A protein surface that mixes greasy side chains, charged groups and exposed backbone poses a chemical problem for any binder. Covering the nonpolar parts releases water favorably, but every polar group buried along with them loses its solvent and needs a new partner. The site considered here, a short strand and the helices and loops around it, belonged to phosphoribosylglycinamide formyltransferase from an unclassified member of Candidatus Omnitrophota. The binder was a nanobody, and both chains are numbered sequentially, without an antibody numbering scheme. All structures and effects on binding described here were inferred by computation, and none was observed in an experiment.

Target sequence: MTKRSPVKLAVFCSGFGSNFQAILDAARRKKISARVALMVCDNPRAPALLRARRHRVPVVLVEPRLFKTRENYERFLGRILKNQEVDAVVLAGFMRIFSPVFIRAFRGRILNVHPSFLPRFKGARAIEDAFRAKAKETGVSVHLVTETVDAGPILLQRKVKILKTDTLKTLTAKIHKVEHQIYPLAIQQFIQRRGKNVKGRH

Starting nanobody: QVQLVESGGGLVQAEGSLRLSCLVSGDTFSNSDMGWYRQAPGKQREFVARIYTADITLYADSVRGRFTISKDNSKKTLYLQMGSLQPEDTAVYYCRLYPGGYYWGQGTQVTVSS

Backbone model:
């Protein structure tokens, strides 16, 4: 009987870390069959750093400005993640777009949550764009990251209605609530699919 | 409470060597990213070196190949071995500890004469 190590997640944050908190809570409650092994941060002032401390999650703080190129930064991050035996990267408010260097190194193992029902409303202003377009609905999509921004395989989606009485603020709050609900579910589905399809790693 | 005490600075001739030490008190040493920064007169504080694991370090281009960062977990001490020193290396050197905030030491003066 082969004993398997728990799946190790690295959660990437630049800011407040509400999705990071939702993932930590789900892991604590055993709703995710994985360990949040480290939190990776590019912003020394990110409030998410306090969440990592409270939960005793190791932090890797690496500021991109210390590197001449984005690719050198990404190669350095990759070395740390491989040294720590990270199985999957979970983007949770990480504000940087990866180059092919990082994406190829972690192909099929980078998850992101996007605040729209993809393929509609791609891009950094997805919530505002849906609201401004007077759309009747939008959503939240969890997907694998590929070299094409916001276009990777969808893991899980959920629609969110936009009511005539909504403001941008209330719509944003509704979307964040759905993110906190479906991101842990999508991570668990990813882990389960990975366990079925992955041959031994050594 | 975390305290950082730097030592090992001094006056040295160009091409000389110094070893800086930073003694860390408190319980955070083993789980912390640690580094050295420096500030020359009239300049902003700048990055020198950081250590993430014994095998994974980062250096500023200006010191790569001349300086070596290391730590000794049993002594709770961070080191900076400085070689081939130049007058441009003259600065106050600061130890820094992550995560959980910006803990700085008091600094140690390094002066490199030409």
């Amino acid at each position: 009987m082969t004993k398997r190590s728990p799946v190790k997640l690295a959660v990437f944050c630049s800011g407040f870390g509400s999705n990071f908190q939702a993932i930590l809570d789900a892991a604590r409650r055993k709703k995710i069959s994985a360990r949040v092994a480290l939190m990776v941060c590019d912003n020394p002032r990110a409030p998410a750093l306090l969440r990592a401390r409270r939960h005793r999650v190791p932090v890797v703080l690496v500021e991109p400005r210390l590197f001449k190129t984005r690719e050198n930064y990404e190669r350095f991050l990759g070395r740390i993640l491989k040294n720590q035996e990270v199985d999957a990267v979970v983007l949770a408010g990480f504000m940087r777009i990866f180059s092919p260097v990082f994406i190829r190194a972690f192909r099929g193992r980078i998850l992101n949550v996007h605040p729209s029902f993809l393929p509609r409303f791609k891009g950094a202003r997805a919530i505002e764009d849906a609201f401004r377009a007077k759309a009747k609905e939008t959503g939240v999509s969890v997907h694998l990251v590929t070299e094409t921004v916001d276009a990777g395989p969808i893991l899980l989606q959920r629609k969110v209605k936009i009511l005539k009485t909504d403001t941008l603020k209330t719509l944003t709050a509704k979307i964040h609530k759905v993110e906190h609900q479906i991101y842990p579910l999508a991570i668990q589905q990813f882990i389960q699919r990975r366990g079925k399809n992955v041959k031994g790693r050594h | 409470q975390v305290q950082l005490v730097e030592s090992g600075g001094g006056l040295v001739q160009a091409e000389g060597s110094l070893r800086l030490s930073c003694l860390v008190s408190g319980d955070t040493f083993s789980n912390s990213d640690m580094g050295w920064y420096r500030q020359a007169p009239g300049k902003q504080r700048e990055f020198v070196a950081r250590i993430y694991t014994a095998d994974i370090t980062l250096y500023a281009d200006s010191v790569r190949g001349r300086f070596t960062i290391s730590k000794d977990n049993s002594k709770k001490t961070l080191y900076l071995q400085m070689g081939s020193l130049q007058p441009e290396d003259t600065a106050v050197y600061y130890c820094r500890l992550y995560p959980g905030g910006y803990y700085w030491g008091q600094g140690t003066q390094v002066t490199v004469s030409s």

In the starting model, the nanobody's Asp33 in CDR1 and its Arg50 and Tyr52 in CDR2 all formed hydrogen bonds to the backbone of target Leu61, in the strand. Tyr52, Ile56 and Leu58 of CDR2 covered a nonpolar patch that included the target's Val60, Val62, Leu66, Phe67, Phe76 and Ile80. CDR3 lay against target Pro44, Arg53, Val59 and Leu61. From the nanobody framework, Phe47 touched target Leu66 and Asp61 paired with target Lys68. This molecule was the initial reference, meaning the best design so far, on which each swap was made and against which it was judged. Swaps always refer to nanobody positions.

The N31F swap left predicted binding essentially unchanged. Asn31, in CDR1, had no persistent contact with the target, and the phenylalanine found none either. An aromatic ring offers plenty of surface to bury, but here it apparently had nothing to lie against. The reference was retained.

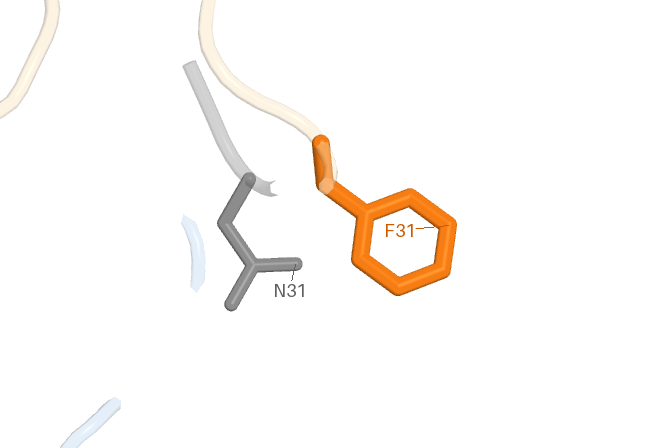
The N31F site, with the old binder laid onto the new pose and no target residue near enough to draw; close-ups show old side chains in gray, new ones in orange and target residues in blue. Throughout, dashed lines are the polar contacts of just the one model drawn; the discussion ignores those that don't recur across predictions.

Y52L/T57H, a double swap in CDR2, was predicted to impair binding severely. Tyr52 had rested against target Val60, Val62, Phe76 and Ile80 while bonding to the Leu61 backbone, whereas Thr57 had only grazed Phe76. The new design could not be placed reliably on the target, so its contacts were unknown. Leucine is shorter than tyrosine and has no hydroxyl, which makes position 52 the likelier cause, although the histidine may have contributed.

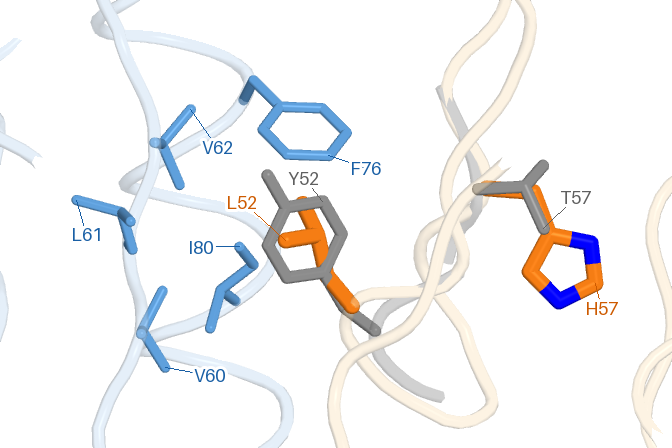
Y52L/T57H laid onto the reference pose, beside target Val60, Leu61, Val62, Phe76 and Ile80.

With I56W/Y98L, predicted binding was greatly reduced. Ile56 had fitted against Phe76, Ile80 and Asn83 on a target helix, and Tyr98 of CDR3 had covered target Leu61. No dependable model of the complex emerged. Both replacements were hydrophobic, but one added bulk and the other removed a ring, so a mismatch of shape at either position was plausible.

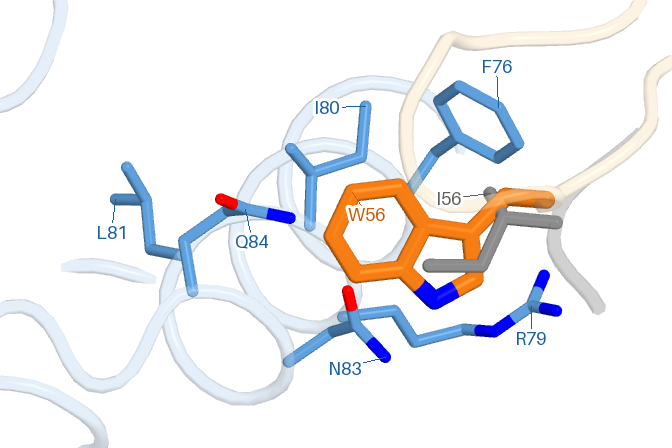
The I56W swap laid onto the reference pose, near target Phe76, Arg79, Ile80, Leu81, Asn83 and Gln84.

Y52F alone was predicted to impair binding sharply. Phenylalanine keeps the ring that had contacted target Val60, Val62, Phe76 and Ile80, and lacks only the hydroxyl, yet the binding geometry became uncertain. The natural inference was that the hydrogen bond to the Leu61 backbone mattered. A backbone group shielded from water is costly to leave unpaired, and tyrosine can supply a partner while also covering the nonpolar neighbors.

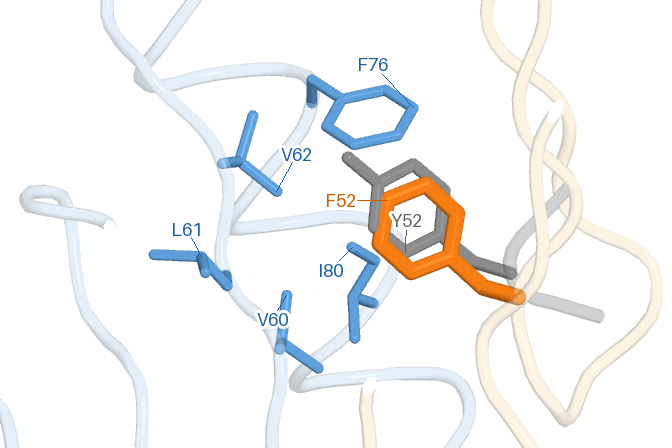
Y52F with target Val60, Leu61, Val62, Phe76 and Ile80.

For I56R/Y98R, the outcome was a large reduction in predicted binding. Ile56 had faced target Phe76 and Ile80, and Tyr98 had faced Leu61, so both arginines brought charge to largely nonpolar surroundings. The design had no well-defined position on the target. The cost of stripping water from a guanidinium group could explain this, but the two swaps could not be assessed separately.

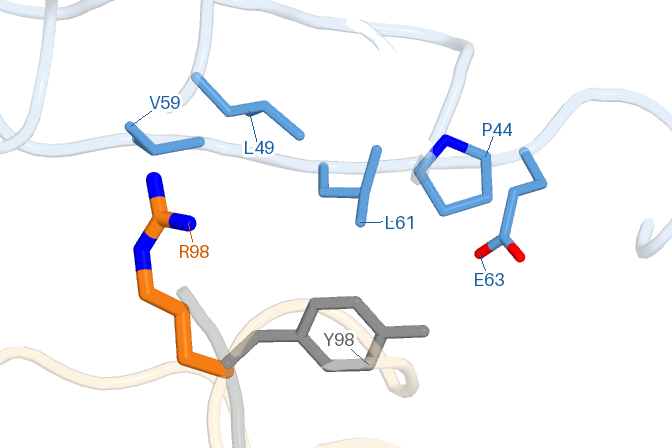
The Y98R swap laid onto the reference pose, near target Pro44, Leu49, Val59, Leu61 and Glu63.

Made by itself, I56W greatly reduced predicted binding. The isoleucine's contacts with target Phe76, Ile80 and Asn83 gave way to a complex that could not be modelled with confidence. The broad, rigid indole probably did not fit where a compact branched side chain had met the helix. This swap was therefore sufficient to account for the earlier I56W/Y98L result, leaving the effect of leucine at position 98 unknown.

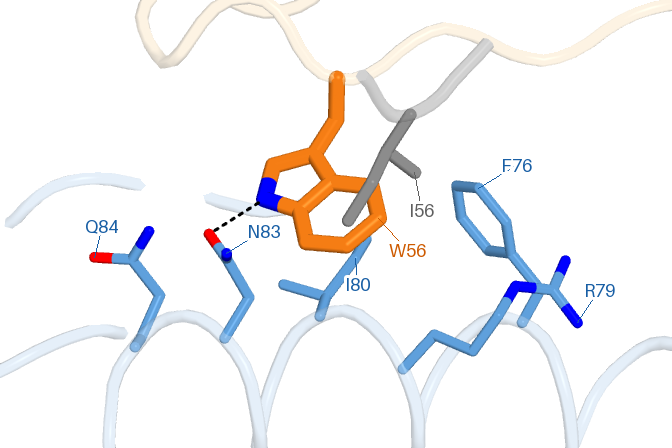
I56W with target Phe76, Arg79, Ile80, Asn83 and Gln84.

The I56A/Y98D design was predicted to impair binding heavily. Again there was no trustworthy arrangement from which to read new contacts. Alanine would remove most of the surface that Ile56 had presented to target Phe76 and Ile80, and aspartate would put a charge where Tyr98 had covered Leu61. Either loss of nonpolar contact could have been responsible.

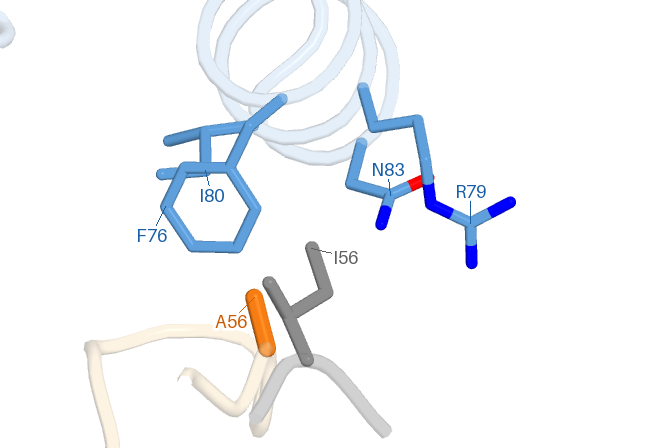
The I56A swap with target Phe76, Arg79, Ile80 and Asn83.

After R50K/Y52R, predicted binding fell steeply. Arg50 had formed a salt bridge with target Glu63 and, like Tyr52, a hydrogen bond to the Leu61 backbone. The variant found no convincing placement. Lysine preserves the charge but lacks arginine's spread of hydrogen-bond donors, while arginine at position 52 would bring a charge into the nonpolar patch. Since position 52 was already sensitive, the result said little about lysine itself.

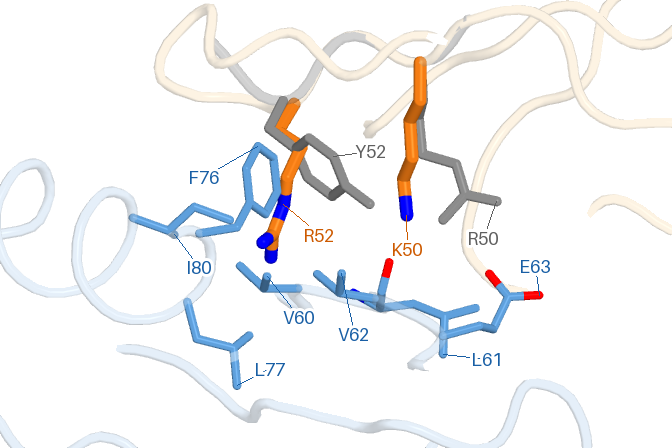
R50K/Y52R laid onto the reference pose, among target Val60, Leu61, Val62, Glu63, Phe76, Leu77 and Ile80.

L58V/P99F was predicted to impair binding substantially. Leu58 in CDR2 had reached target Leu66, Phe67 and Phe76, and Pro99 in CDR3 had sat against Val59. How the altered nanobody would dock was unresolved. Valine may have been too short to span the patch, or exchanging proline for a large aromatic residue may have disturbed the shape of CDR3.

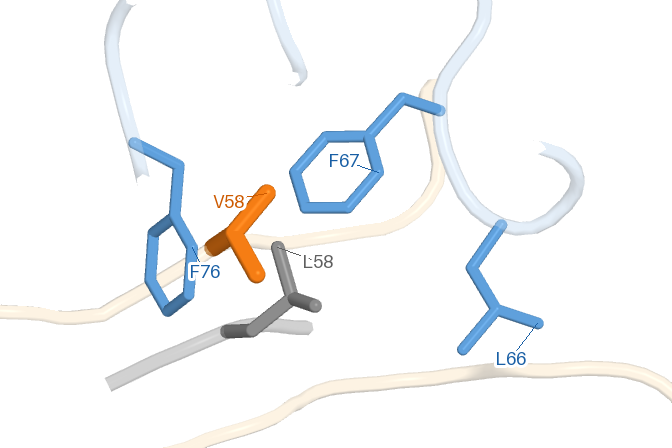
The L58V swap with target Leu66, Phe67 and Phe76.

D55S/Y103F made no appreciable difference to predicted binding. Asp55 in CDR2 had only brushed target Arg79, and serine made similarly faint contact with Arg79 and Asn83. In CDR3, phenylalanine settled against target Arg53, which Tyr103 had scarcely reached. These positions appeared peripheral, though small opposing effects could have cancelled. Neither swap was kept.

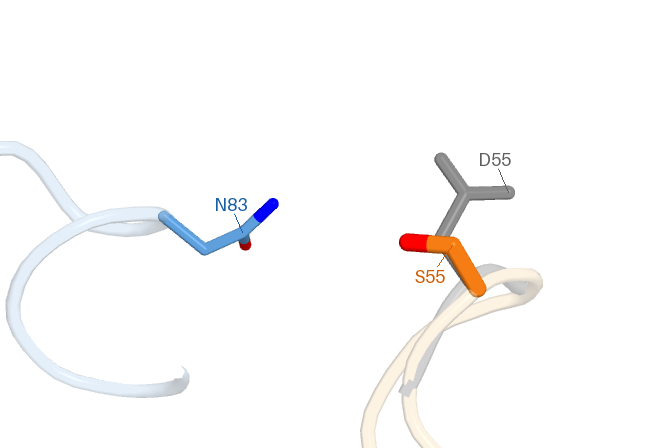
The D55S swap beside target Asn83.

With G100E, predicted binding was about the same. The backbone of Gly100 in CDR3 had formed a hydrogen bond to target Arg53, whereas the glutamate lay along that arginine and made a salt bridge with it. One polar interaction had thus replaced another. Ion pairs near solvent often yield little net benefit, because both partners are already well hydrated. The reference stayed as it was.

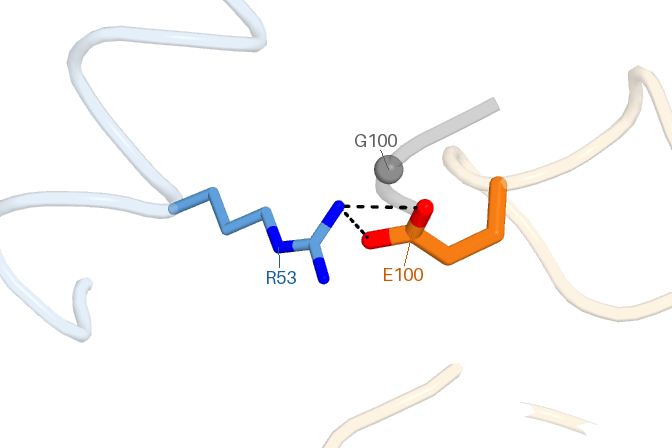
G100E beside target Arg53.

R50W was predicted to impair binding drastically. Tryptophan could not reproduce the salt bridge from Arg50 to target Glu63, and its ring was unlikely to preserve the hydrogen bond to the Leu61 backbone. No credible complex was obtained. The position seemed to require a long, positively charged donor, although crowding by the indole may also have played a part.

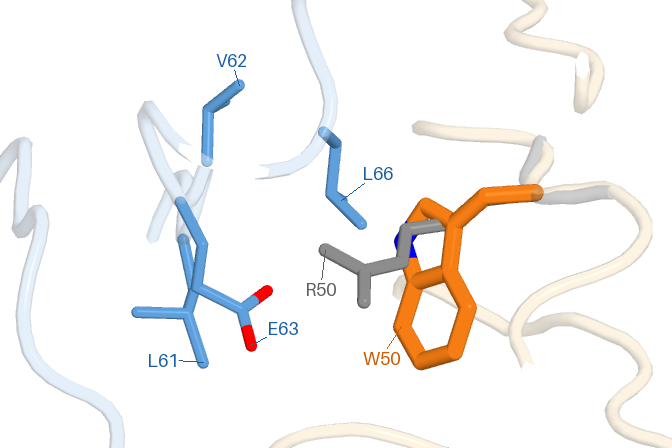
R50W laid onto the reference pose, near target Leu61, Val62, Glu63 and Leu66.

The T53I swap was predicted to improve binding. The nanobody's Thr53, in CDR2, had made only glancing contact with target Asn83 and Gln84, whereas isoleucine packed against Val60 and Gln84. Both residues branch at the beta carbon, but isoleucine is longer and wholly nonpolar. It probably extended the covered surface between strand and helix with little disturbance to the loop. This design became the reference.

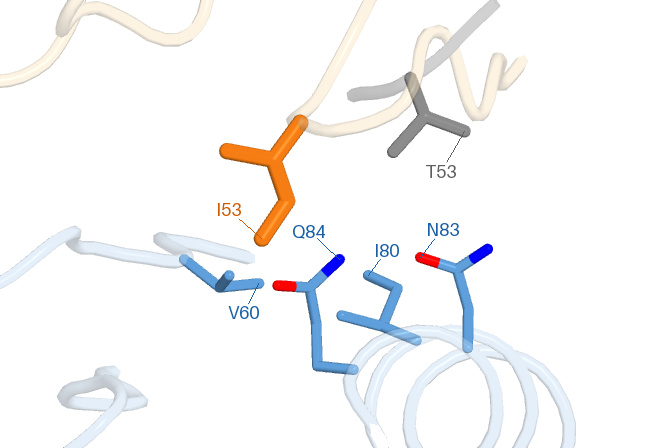
T53I with target Val60, Ile80, Asn83 and Gln84.

When N31F/Y52F was added to that reference, predicted binding was reduced. Phe31 again made no lasting contact. Phe52 lay against target Val60, Val62, Phe76 and Ile80, but the hydrogen bond to the Leu61 backbone was gone, as was the salt bridge between nanobody Arg50 and target Glu63. New contacts from nanobody Phe29 to target Arg56, and from nanobody Ile53 to target Ile80, did not compensate. The penalty was milder than for Y52F in the starting design, perhaps because Ile53 helped hold the complex together. With the ring still in place, the result again pointed to the hydroxyl, and the swaps were discarded.

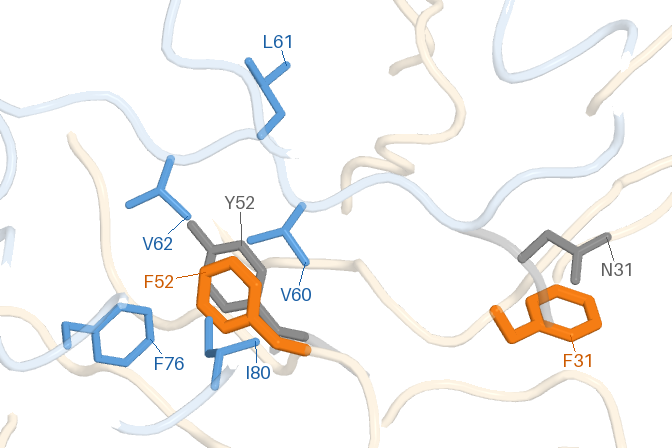
N31F/Y52F, with target Val60, Leu61, Val62, Phe76 and Ile80.

I53L/I56Y caused a large drop in predicted binding. Nanobody Ile53 had contacted target Val60 and Gln84, and Ile56 had contacted Phe76, Ile80 and Asn83. The variant could not be positioned with any certainty. Tyrosine at position 56 may have been too bulky, as tryptophan seemed to be, but the different branching of leucine at position 53 could also have mattered.

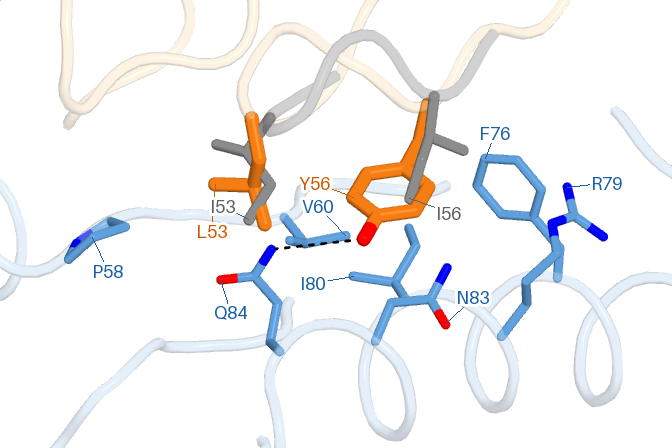
I53L/I56Y near target Pro58, Val60, Phe76, Arg79, Ile80, Asn83 and Gln84.

N31F/D33T was predicted to improve binding greatly. Asp33 had bonded to the backbone of target Leu61, whereas Thr33 bonded to the backbone of both Val59 and Leu61. The neighboring Ser32 gained contact with target Pro58 and a hydrogen bond to the Val59 backbone, and Pro99 in CDR3 came to rest against target Arg53. A threonine hydroxyl can both donate and accept hydrogen bonds and is cheaper to bury than a carboxylate, which plausibly let CDR1 settle along the strand. Phe31 still had no steady partner and had been neutral alone, so D33T was the likelier source of the gain, but it was never tested separately. Both swaps were carried forward.

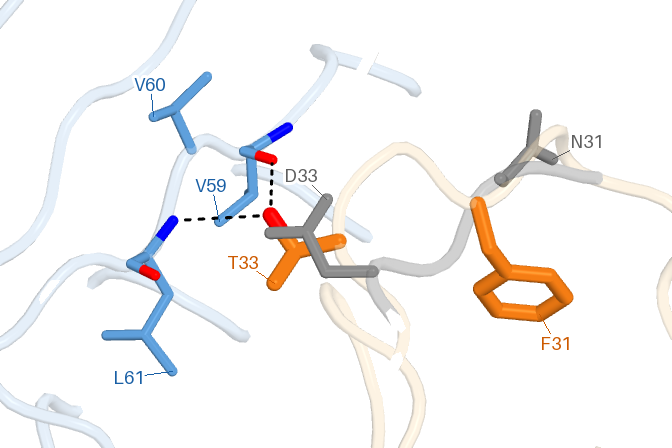
N31F/D33T, with target Val59, Leu61 and the intervening Val60.

The best design overall therefore carried N31F/D33T/T53I. Its predicted binding was greatly improved over the start, and its interface was modelled with confidence.

Final nanobody: QVQLVESGGGLVQAEGSLRLSCLVSGDTFSFSTMGWYRQAPGKQREFVARIYIADITLYADSVRGRFTISKDNSKKTLYLQMGSLQPEDTAVYYCRLYPGGYYWGQGTQVTVSS

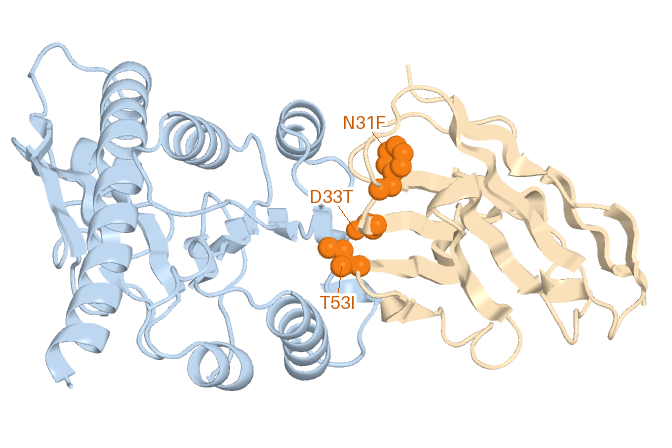
The final complex, with the target in pale blue, the nanobody in pale orange and the side chains that differ from the start as orange spheres.

For this target, the predictions favored a binder that satisfied the strand backbone at Val59 and Leu61 while closely covering the adjacent nonpolar patch. On the nanobody, this meant small hydroxyl-bearing residues at positions 32 and 33, arginine at 50 to reach both the backbone and target Glu63, and tyrosine at 52 to provide a ring and a hydroxyl together. Isoleucine suited positions 53 and 56, against the helix bearing target Phe76, Ile80 and Gln84. Leu58, Tyr98 and Pro99 of the nanobody supplied further packing, though they were changed only alongside other residues. The models argued against losing the hydroxyl at 52, placing tryptophan at 50 or 56 and, less conclusively, shrinking the packing side chains or giving them a charge. They showed little to gain from the swaps tried at 55, 100 and 103, or from phenylalanine alone at 31.